Q: What is the target?

A: It is an LLM class flavin-dependent oxidoreductase from Rhizobiaceae, possibly just one domain of it. The binder is a 69-residue minibinder.

Q: Here are the starting sequences.

Target: HVAGGAWPGKAERNGRLREAVDVIRELFAGRTVTRDAPIAVSEARLYTLPETPPALIAAALTPETAEGAGEWADGLITVNQSPEKLAAIAQAFKRGGGDGKPLCLQVHVSYARSDEEARRNAFDQWRSNALSAFQSETLRTPGDIETATSGVRPEDLDAYVRISSDPGRHLAWIEEDIAAGFDEIYLHNVGRNQLEFIDVFGRTVLPRVRASRPATE

Binder: MIKIYIDDLKIIIDDKGDVEIYDKDDNLISFISSKGETIFPILKKGQAVISINKDKDYALFSDGEFIEL

Here is the predicted structure of the unmutated complex.
Amino acid sequence: HVAGGAWPGKAERNGRLREAVDVIRELFAGRTVTRDAPIAVSEARLYTLPETPPALIAAALTPETAEGAGEWADGLITVNQSPEKLAAIAQAFKRGGGDGKPLCLQVHVSYARSDEEARRNAFDQWRSNALSAFQSETLRTPGDIETATSGVRPEDLDAYVRISSDPGRHLAWIEEDIAAGFDEIYLHNVGRNQLEFIDVFGRTVLPRVRASRPATE
Amino acid sequence: MIKIYIDDLKIIIDDKGDVEIYDKDDNLISFISSKGETIFPILKKGQAVISINKDKDYALFSDGEFIEL
């Protein structure tokens, strides 16, 4: 048996991440930081500090990464995937120590006045961007990049973009995200019709999302 | 200026406390301002995001324009 032989890069990368988090937190606490390896800094210090330290939100695309993040992160962000995968990620984060911490979801949507326009907008965005550029917008982890770059085609867009001209369909998707435990949801409209997207969602979707939530008094 | 290199990420922290995180292709993938705001995700020119949360819904544009919804 070669202990850790199959995973030396992943374990080493996780250790480096934890050290970077420690350095960042000490700097934002106003401390002078000196570290040797794996992160080398000498007498580093921030001389202008924000009123409160920023929250460090971990990106995770797999339950394994999410569970590890529960130990150190102030919250988690992930991207839309199958409902089963999202539930597994949320549960893993809580198992790892993230219960009660913000759970955030990034979603790509395409809204337009017709389904045809919404689909065309989504397709045009993919043609104008390399597949790797689309994936880089979703925050990355070491193990997920190889998986995310394989085999994605324009006809597979529905797996990655919520395409609909119906605000009610978008509402239903958002309600599912909330039911899965996501506290914050970021909607990125892929089309150039950003003012239309914001106007329609602000008038017809967001009020219904808020009305469907328990009151927080 | 503090530079941290970890795996495929480059993290730059300037003297004002701004944090920039870059991927292996030098794309800026995260920014934390010296005022403590975390901006997720990075918006390309002309893009906007709607944030839905427990306190206040808002829209944020790539040029920093902010609209409460």
């Amino acid at each position: 048996h070669v202990a850790g032989g199959a995973w030396p890069g992943k374990a080493e990368r996780n250790g480096r991440l934890r050290e970077a988090v420690d350095v960042i937190r000490e700097l934002f606490a106003g401390r002078t930081v000196t570290r040797d390896a794996p992160i080398a800094v000498s007498e580093a210090r921030l001389y202008t500090l924000p009123e409160t330290p920023p929250a460090l939100i971990a990106a995770a695309l797999t339950p394994e990464t999410a569970e590890g993040a529960g130990e150190w992160a102030d919250g988690l962000i992930t991207v839309n995937q199958s409902p089963e995968k999202l539930a597994a990620i949320a549960q893993a984060f809580k198992r790892g120590g993230g219960d009660g911490k913000p759970l955030c979801l990034q979603v790509h949507v395409s809204y337009a006045r017709s389904d045809e326009e919404a689909r065309r907008n989504a397709f045009d965005q993919w043609r104008s961007n390399a597949l790797s550029a689309f994936q880089s917008e979703t925050l990355r982890t070491p193990g997920d990049i190889e998986t995310a770059t394989s085999g994605v085609r324009p006809e597979d867009l529905d797996a990655y973009v919520r395409i609909s001209s119906d605000p009610g369909r978008h509402l239903a998707w958002i309600e599912e995200d909330i039911a899965a435990g996501f506290d914050e949801i970021y909607l990125h409209n892929v089309g150039r019709n950003q003012l239309e997207f914001i106007d329609v969602f602000g008038r017809t979707v967001l009020p219904r999302v808020r009305a469907s939530r328990p009151a927080t008094e | 200026m503090i530079k941290i290199y970890i795996d495929d990420l480059k993290i730059i922290i300037d003297d004002k406390g701004d944090v920039e995180i870059y991927d292996k292709d030098d794309n800026l993938i995260s920014f934390i301002s010296s005022k403590g705001e975390t901006i997720f995700p990075i918006l390309k020119k002309g893009q906007a995001v709607i944030s839905i949360n427990k306190d206040k819904d808002y829209a944020l544009f790539s040029d920093g324009e902010f609209i409460e919804l």

Where do they meet?

A: The site includes the target's strand from Glu184 to Asn189, hydrophobic helix residues such as Phe197, Ile198, Phe201 and Leu206, and another helical patch around Arg16 and Phe28. All structures and outcomes here are computed by structure prediction, with nothing measured in a lab. Each step mutates the binder and is compared with the incumbent, the best design so far.

Q: The first step is Ala48 to Ser, in the binder's sixth strand, where alanine rests against the target's Gln194. What happens?

A: The modelled interaction gets weaker. Serine keeps that contact and adds a hydrogen bond to Gln194. Elsewhere, binder Ile2 trades the target's Leu27 and Ala44 for Leu46, and binder Ile6 leaves target Arg16. The new bond may not repay the cost of taking a hydroxyl out of water.

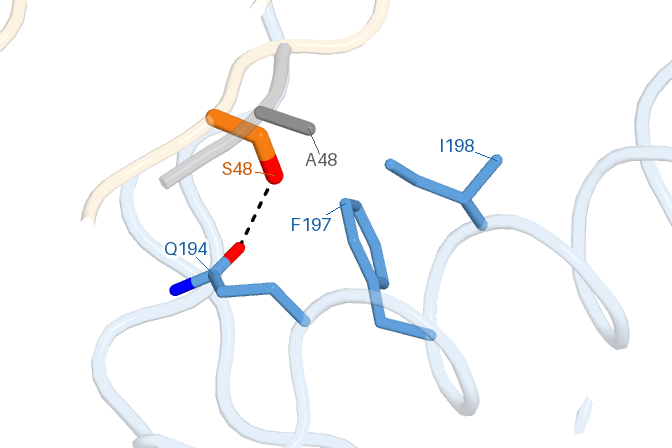
Ala48 to Ser beside Gln194, Phe197 and Ile198, with the old side chain gray, the new one orange and target residues blue. Dashes in these pictures mark polar contacts in a single prediction; some don't hold up in repeat predictions, and the text doesn't count them.

Q: What about Asp23 to Leu with Gly36 to Ala? The aspartate, in the third strand, has no lasting target contact, and the glycine, in the fifth, grazes target Pro54.

A: That pair is predicted to bind worse. Leu23 only brushes target Arg13, and Ala36 has no consistent partner. The binder shifts: its Ile13 reaches target Phe28, while its Ile2 and Ile6 lose the same contacts as before. Neither mutation can be blamed alone.

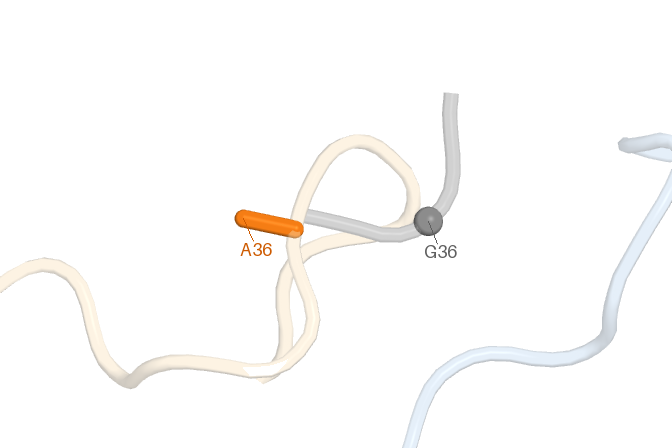
Gly36 to Ala, with the old binder laid onto the new pose and no target residue close enough to draw.

Q: Suppose Ala48, against target Gln194, goes to Arg instead?

A: Predicted affinity is far lower, and the binder cannot be placed reliably, so there are no new contacts to read. With serine also losing, this spot seems to suit a small, nonpolar side chain.

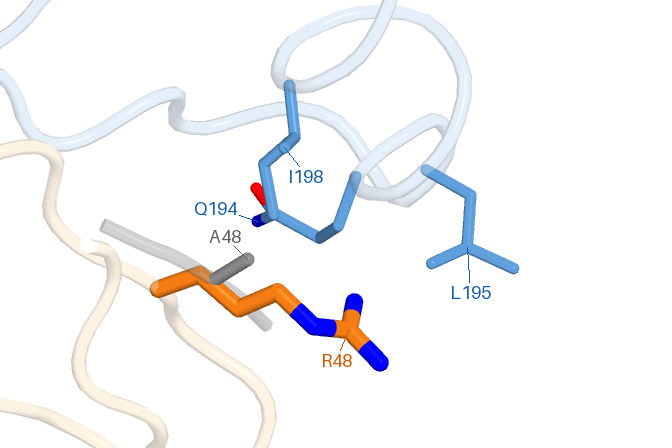
Ala48 to Arg near target Gln194, Leu195 and Ile198.

Q: Next is Pro41 to Ala, in a binder loop. The proline lies against the target's Gln106 and His188.

A: This one is predicted to bind better and becomes the incumbent. Alanine only skims Gln106, while binder Asp7 gains packing against target Arg16. Less local contact hardly explains a gain. Possibly removing proline's ring, which restricts the backbone and leaves it no amide hydrogen, lets the loop settle more comfortably.

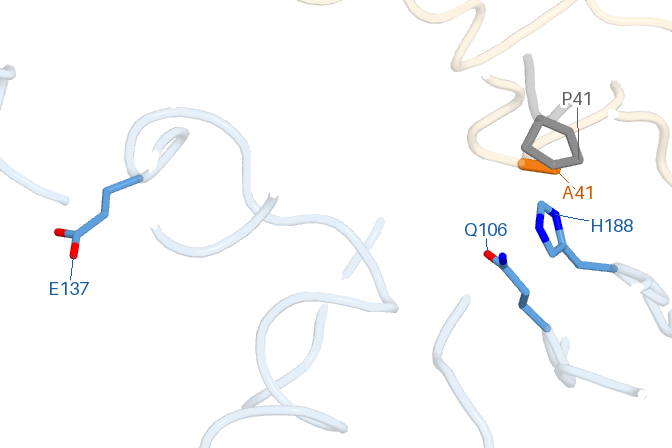
Pro41 to Ala near target Gln106, Glu137 and His188.

Q: And Gly17 to Gln with Phe40 to Val? The glycine, in the third strand, lightly touches target Phe28 and Thr48. The phenylalanine, in the fifth, sits against target Ile57, Ile77 and Tyr186.

A: The modelled interaction gets stronger, and both carry forward. Gln17 hydrogen bonds to the backbone of target Tyr47. Val40 keeps the phenylalanine's partners and adds a backbone hydrogen bond to Tyr186. Binder Ile4 also gains target Val41, and binder Val19 gains target Leu46. Valine favors strands and may fill this patch well enough, but the credit cannot be divided.

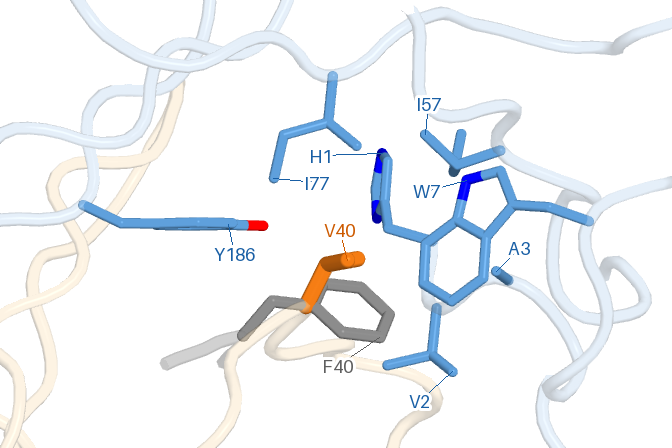
Phe40 to Val among target residues including Trp7, Ile57, Ile77 and Tyr186.

Q: Now Asn53 to Lys, in the loop after the sixth strand. Asparagine contacts target Glu184, and its backbone hydrogen bonds to target Arg210 and Arg213.

A: Predicted affinity is higher, so lysine joins the incumbent. It retains those contacts and adds a salt bridge to Glu184 and a hydrogen bond to target Tyr186. Binder Ile39 also meets Tyr186, though binder Val19 loses target Leu46. A long, positive side chain beside an acid is the likely advantage.

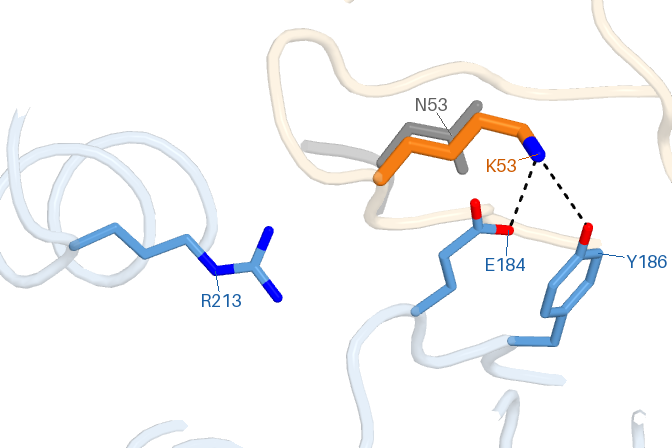
Asn53 to Lys with target Glu184, Tyr186 and Arg213.

Q: How do Asp7 to Glu, Val49 to Thr and Asp57 to Trp fare together? Asp7, in a loop, forms a salt bridge with target Arg16. Val49, in the sixth strand, contacts target Tyr186, Leu187 and His188. Asp57, in the seventh, touches target Leu206 and pairs with the charge of target Arg210.

A: They are predicted to bind far worse. Glu7 merely grazes the target's Arg16 and Pro38. Thr49 exchanges its packing for a hydrogen bond to the Leu187 backbone. Trp57 lies against the target's Leu206, Val209 and Arg210, but the salt bridges are gone, as are the backbone bonds from binder Lys53 and Lys54 to Arg210. Lost charge pairing and lost packing could both contribute.

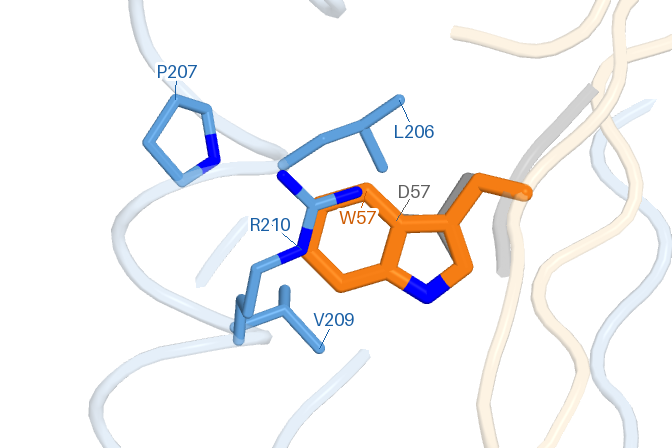
Asp57 to Trp near target Leu206, Pro207, Val209 and Arg210.

Q: Consider Val40 to Gly, Ile50 to Tyr and Ile52 to Phe. Val40 covers target Ile57 and Ile77. The isoleucines, in the sixth strand, make backbone hydrogen bonds with target Leu187 and Ile185, respectively. Ile50 nestles among the target's Leu187, Phe197, Ile198, Phe201 and Leu206, and Ile52 among its Ile174, Ile185, Leu187 and Leu206.

A: The modelled interaction gets much weaker, with no trustworthy arrangement of the complex. Glycine removes a hydrophobic side chain, and the aromatic rings may crowd spaces that fit isoleucine. Any of these could be responsible.

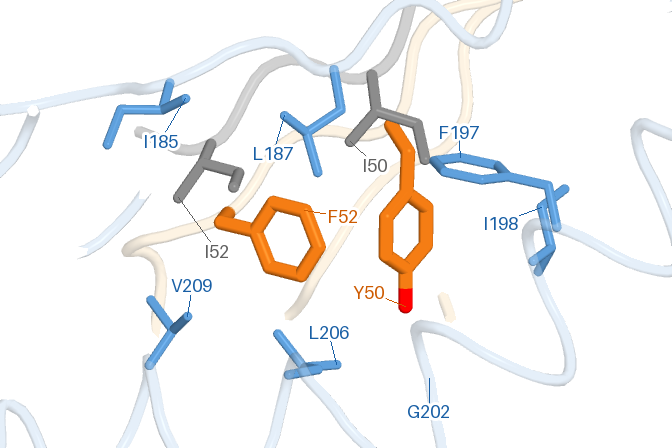
Ile52 to Phe and Ile50 to Tyr amid target residues including Ile185, Leu187, Phe197, Ile198 and Leu206.

Q: What of Ile4 to Leu with Leu43 to Lys? Ile4, in the first strand, contacts target Ala44, and Leu43, in a loop, brushes target His188.

A: Predicted affinity is much lower. Leu4 meets target Val41, and Lys43 still just brushes His188. Binder Ala48 gains a backbone bond to target Gln194, but binder Ile32 loses target Phe28 and binder Leu69 loses target Ile198. The small changes at the mutated positions do not explain so large a drop.

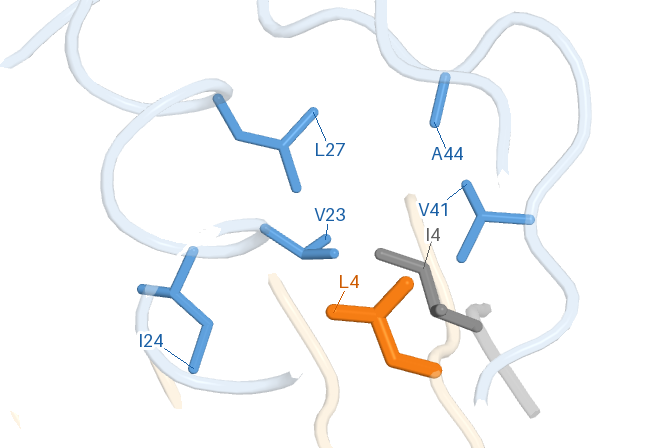
Ile4 to Leu near target Val23, Ile24, Leu27, Val41 and Ala44.

Q: Then Ile50 to Gln with Lys53 to Arg. Ile50 occupies the target's hydrophobic pocket around Phe197 and Phe201, and Lys53 bonds to the target's Glu184, Tyr186, Arg210 and Arg213.

A: This design is predicted to bind far worse, and its position on the target is uncertain. Arginine preserves the charge, whereas glutamine brings a polar amide to an oily pocket. That makes Gln50 the likelier cause, though it is not tested alone.

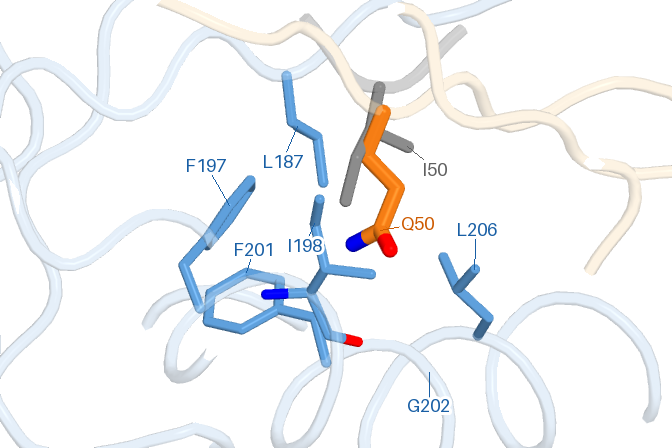
Ile50 to Gln among target residues including Leu187, Phe197, Ile198, Phe201 and Leu206.

Q: How about Ile32 to Thr with Leu43 to Asn? Ile32, in the fourth strand, leans on target Phe28 and Pro54, while Leu43 has its light contact with target His188.

A: The modelled interaction gets weaker. Thr32 keeps only Pro54, and Asn43 stays marginally near His188. The binder moves, bringing its Ile4, Ile6 and Ile13 against the target's Leu46, Ile24 and Phe28, respectively, while its Leu69 again leaves target Ile198. Both polar replacements of Leu43 accompany that loss, so the leucine may support the binder's shape, although neither comes alone.

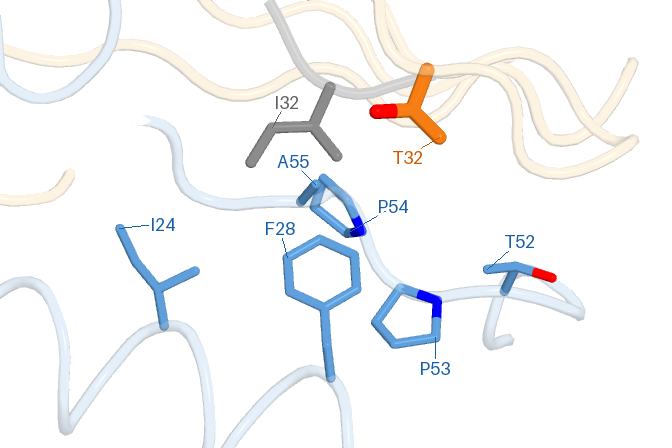
Ile32 to Thr near target residues including Ile24, Phe28 and Pro54.

Q: Next come Ile32 to Val, Ile42 to Asn and Ser51 to Ala. Ile32 touches target Phe28 and Pro54, Ile42 skims target His188 from a loop, and Ser51, in the sixth strand, rests on target Tyr186.

A: Predicted affinity is higher, and all three enter the incumbent. Val32 keeps only Pro54, as threonine did, so losing that Phe28 contact is evidently tolerable. Ala51 stays against Tyr186. Asn42 hydrogen bonds to target Gln106, and binder Ala41 gains a backbone bond to His188. Better polar pairing along this loop is a plausible reason, but no single mutation earns the credit.

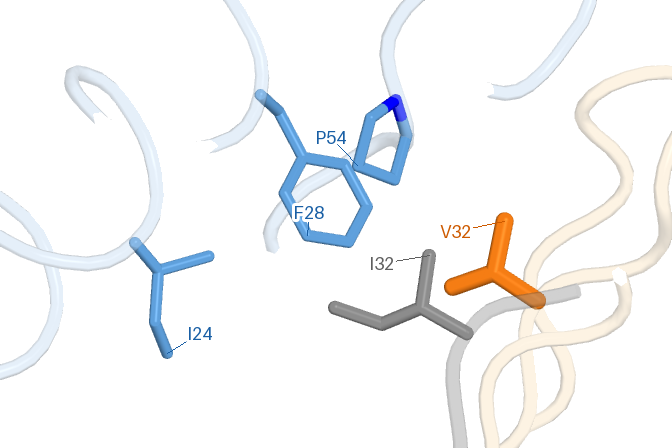
Ile32 to Val beside target Ile24, Phe28 and Pro54.

Q: What does Ile39 to Phe do? The isoleucine, in the fifth strand, lies against target Tyr186.

A: It is predicted to bind worse. Phenylalanine still contacts Tyr186, but binder Val40 loses target Ile57, binder Ala41 loses its bond to target His188, and binder Ile6 leaves target Val23. The larger ring probably nudges its neighbors out of place.

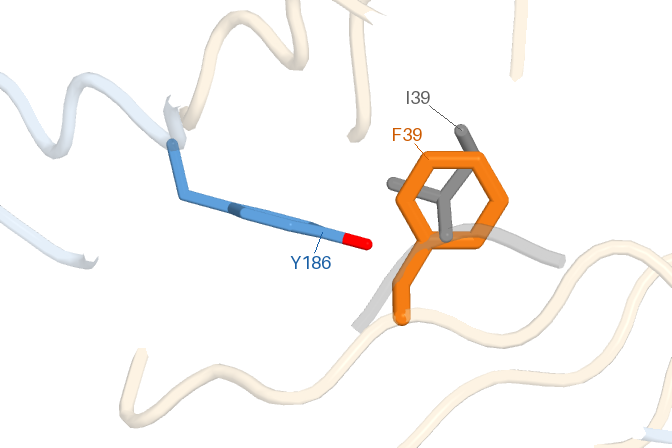
Ile39 to Phe beside target Tyr186.

Q: And Ile4 to Leu with Asp25 to Thr? Ile4 now just grazes target Leu27, and Asp25, in a loop, has no regular partner on the target.

A: Predicted affinity is about the same, and the incumbent stays. Leu4 grazes Leu27 too, and Thr25 finds no steady partner. Leucine's apparent tolerance here points toward Lys43 in the earlier drop, although the surrounding design has since changed.

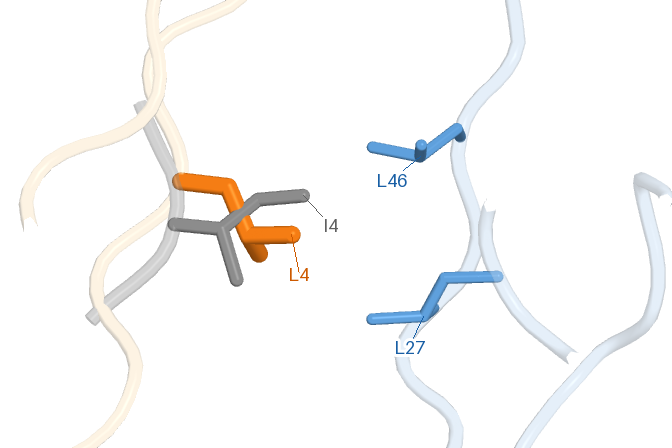
Ile4 to Leu near target Leu27 and Leu46.

Q: What about Ile11 to Phe with Asn42 to Leu? Ile11, in the second strand, contacts target Ile24, and Asn42 hydrogen bonds to target Gln106.

A: The modelled interaction gets far weaker. Phe11 holds no lasting target contact, and Leu42 only brushes the target's Gln106 and His188. Binder Ile6 loses target Val23, and binder Leu69 loses target Ile198. Leucine cannot make asparagine's side-chain bond, and the ring may fit poorly at position 11, so either could matter.

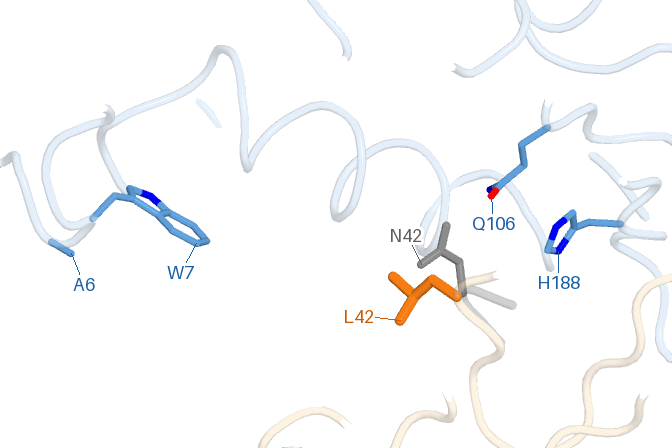
Asn42 to Leu near target Ala6, Trp7, Gln106 and His188.

Q: Which design is best overall?

A: The one carrying Gly17 to Gln, Ile32 to Val, Phe40 to Val, Pro41 to Ala, Ile42 to Asn, Ser51 to Ala and Asn53 to Lys. It is predicted to bind far better than the start, with a confidently modelled interface.

Its sequence: MIKIYIDDLKIIIDDKQDVEIYDKDDNLISFVSSKGETIVANLKKGQAVIAIKKDKDYALFSDGEFIEL

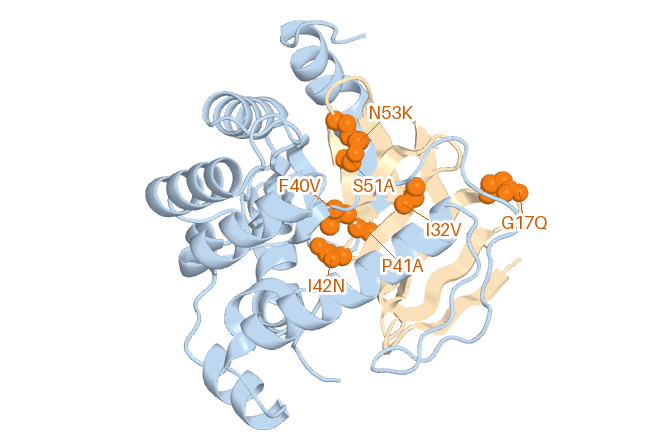
The whole final complex, with the target pale blue, the binder pale orange and side chains that differ from the start as orange spheres.

Q: So what does this target want from a binder?

A: The predictions favor a strand that pairs with the backbone of the target's Ile185 and Leu187, with binder Ile50 and Ile52 reaching into the hydrophobic surface around target Phe201 and Leu206. Binder Val49 and Ala51 rest on target Tyr186, Val40 covers target Ile57 and Ile77, and Ala59, Phe61 and Leu69 gather around target Ile198.

Around that core, they favor matched polar partners: binder Lys53 with target Glu184, Asn42 with target Gln106, and Asp7 and Asp57 with target Arg16 and Arg210. Single mutations support lysine at binder position 53, alanine at 41 and 48, and isoleucine at 39; the other preferences rest on contacts or grouped mutations.

The predictions argue against serine or arginine at binder position 48 and phenylalanine at 39. Less certainly, they discourage aromatic or polar replacements for the core isoleucines, polar residues at 43, and giving up the salt bridges.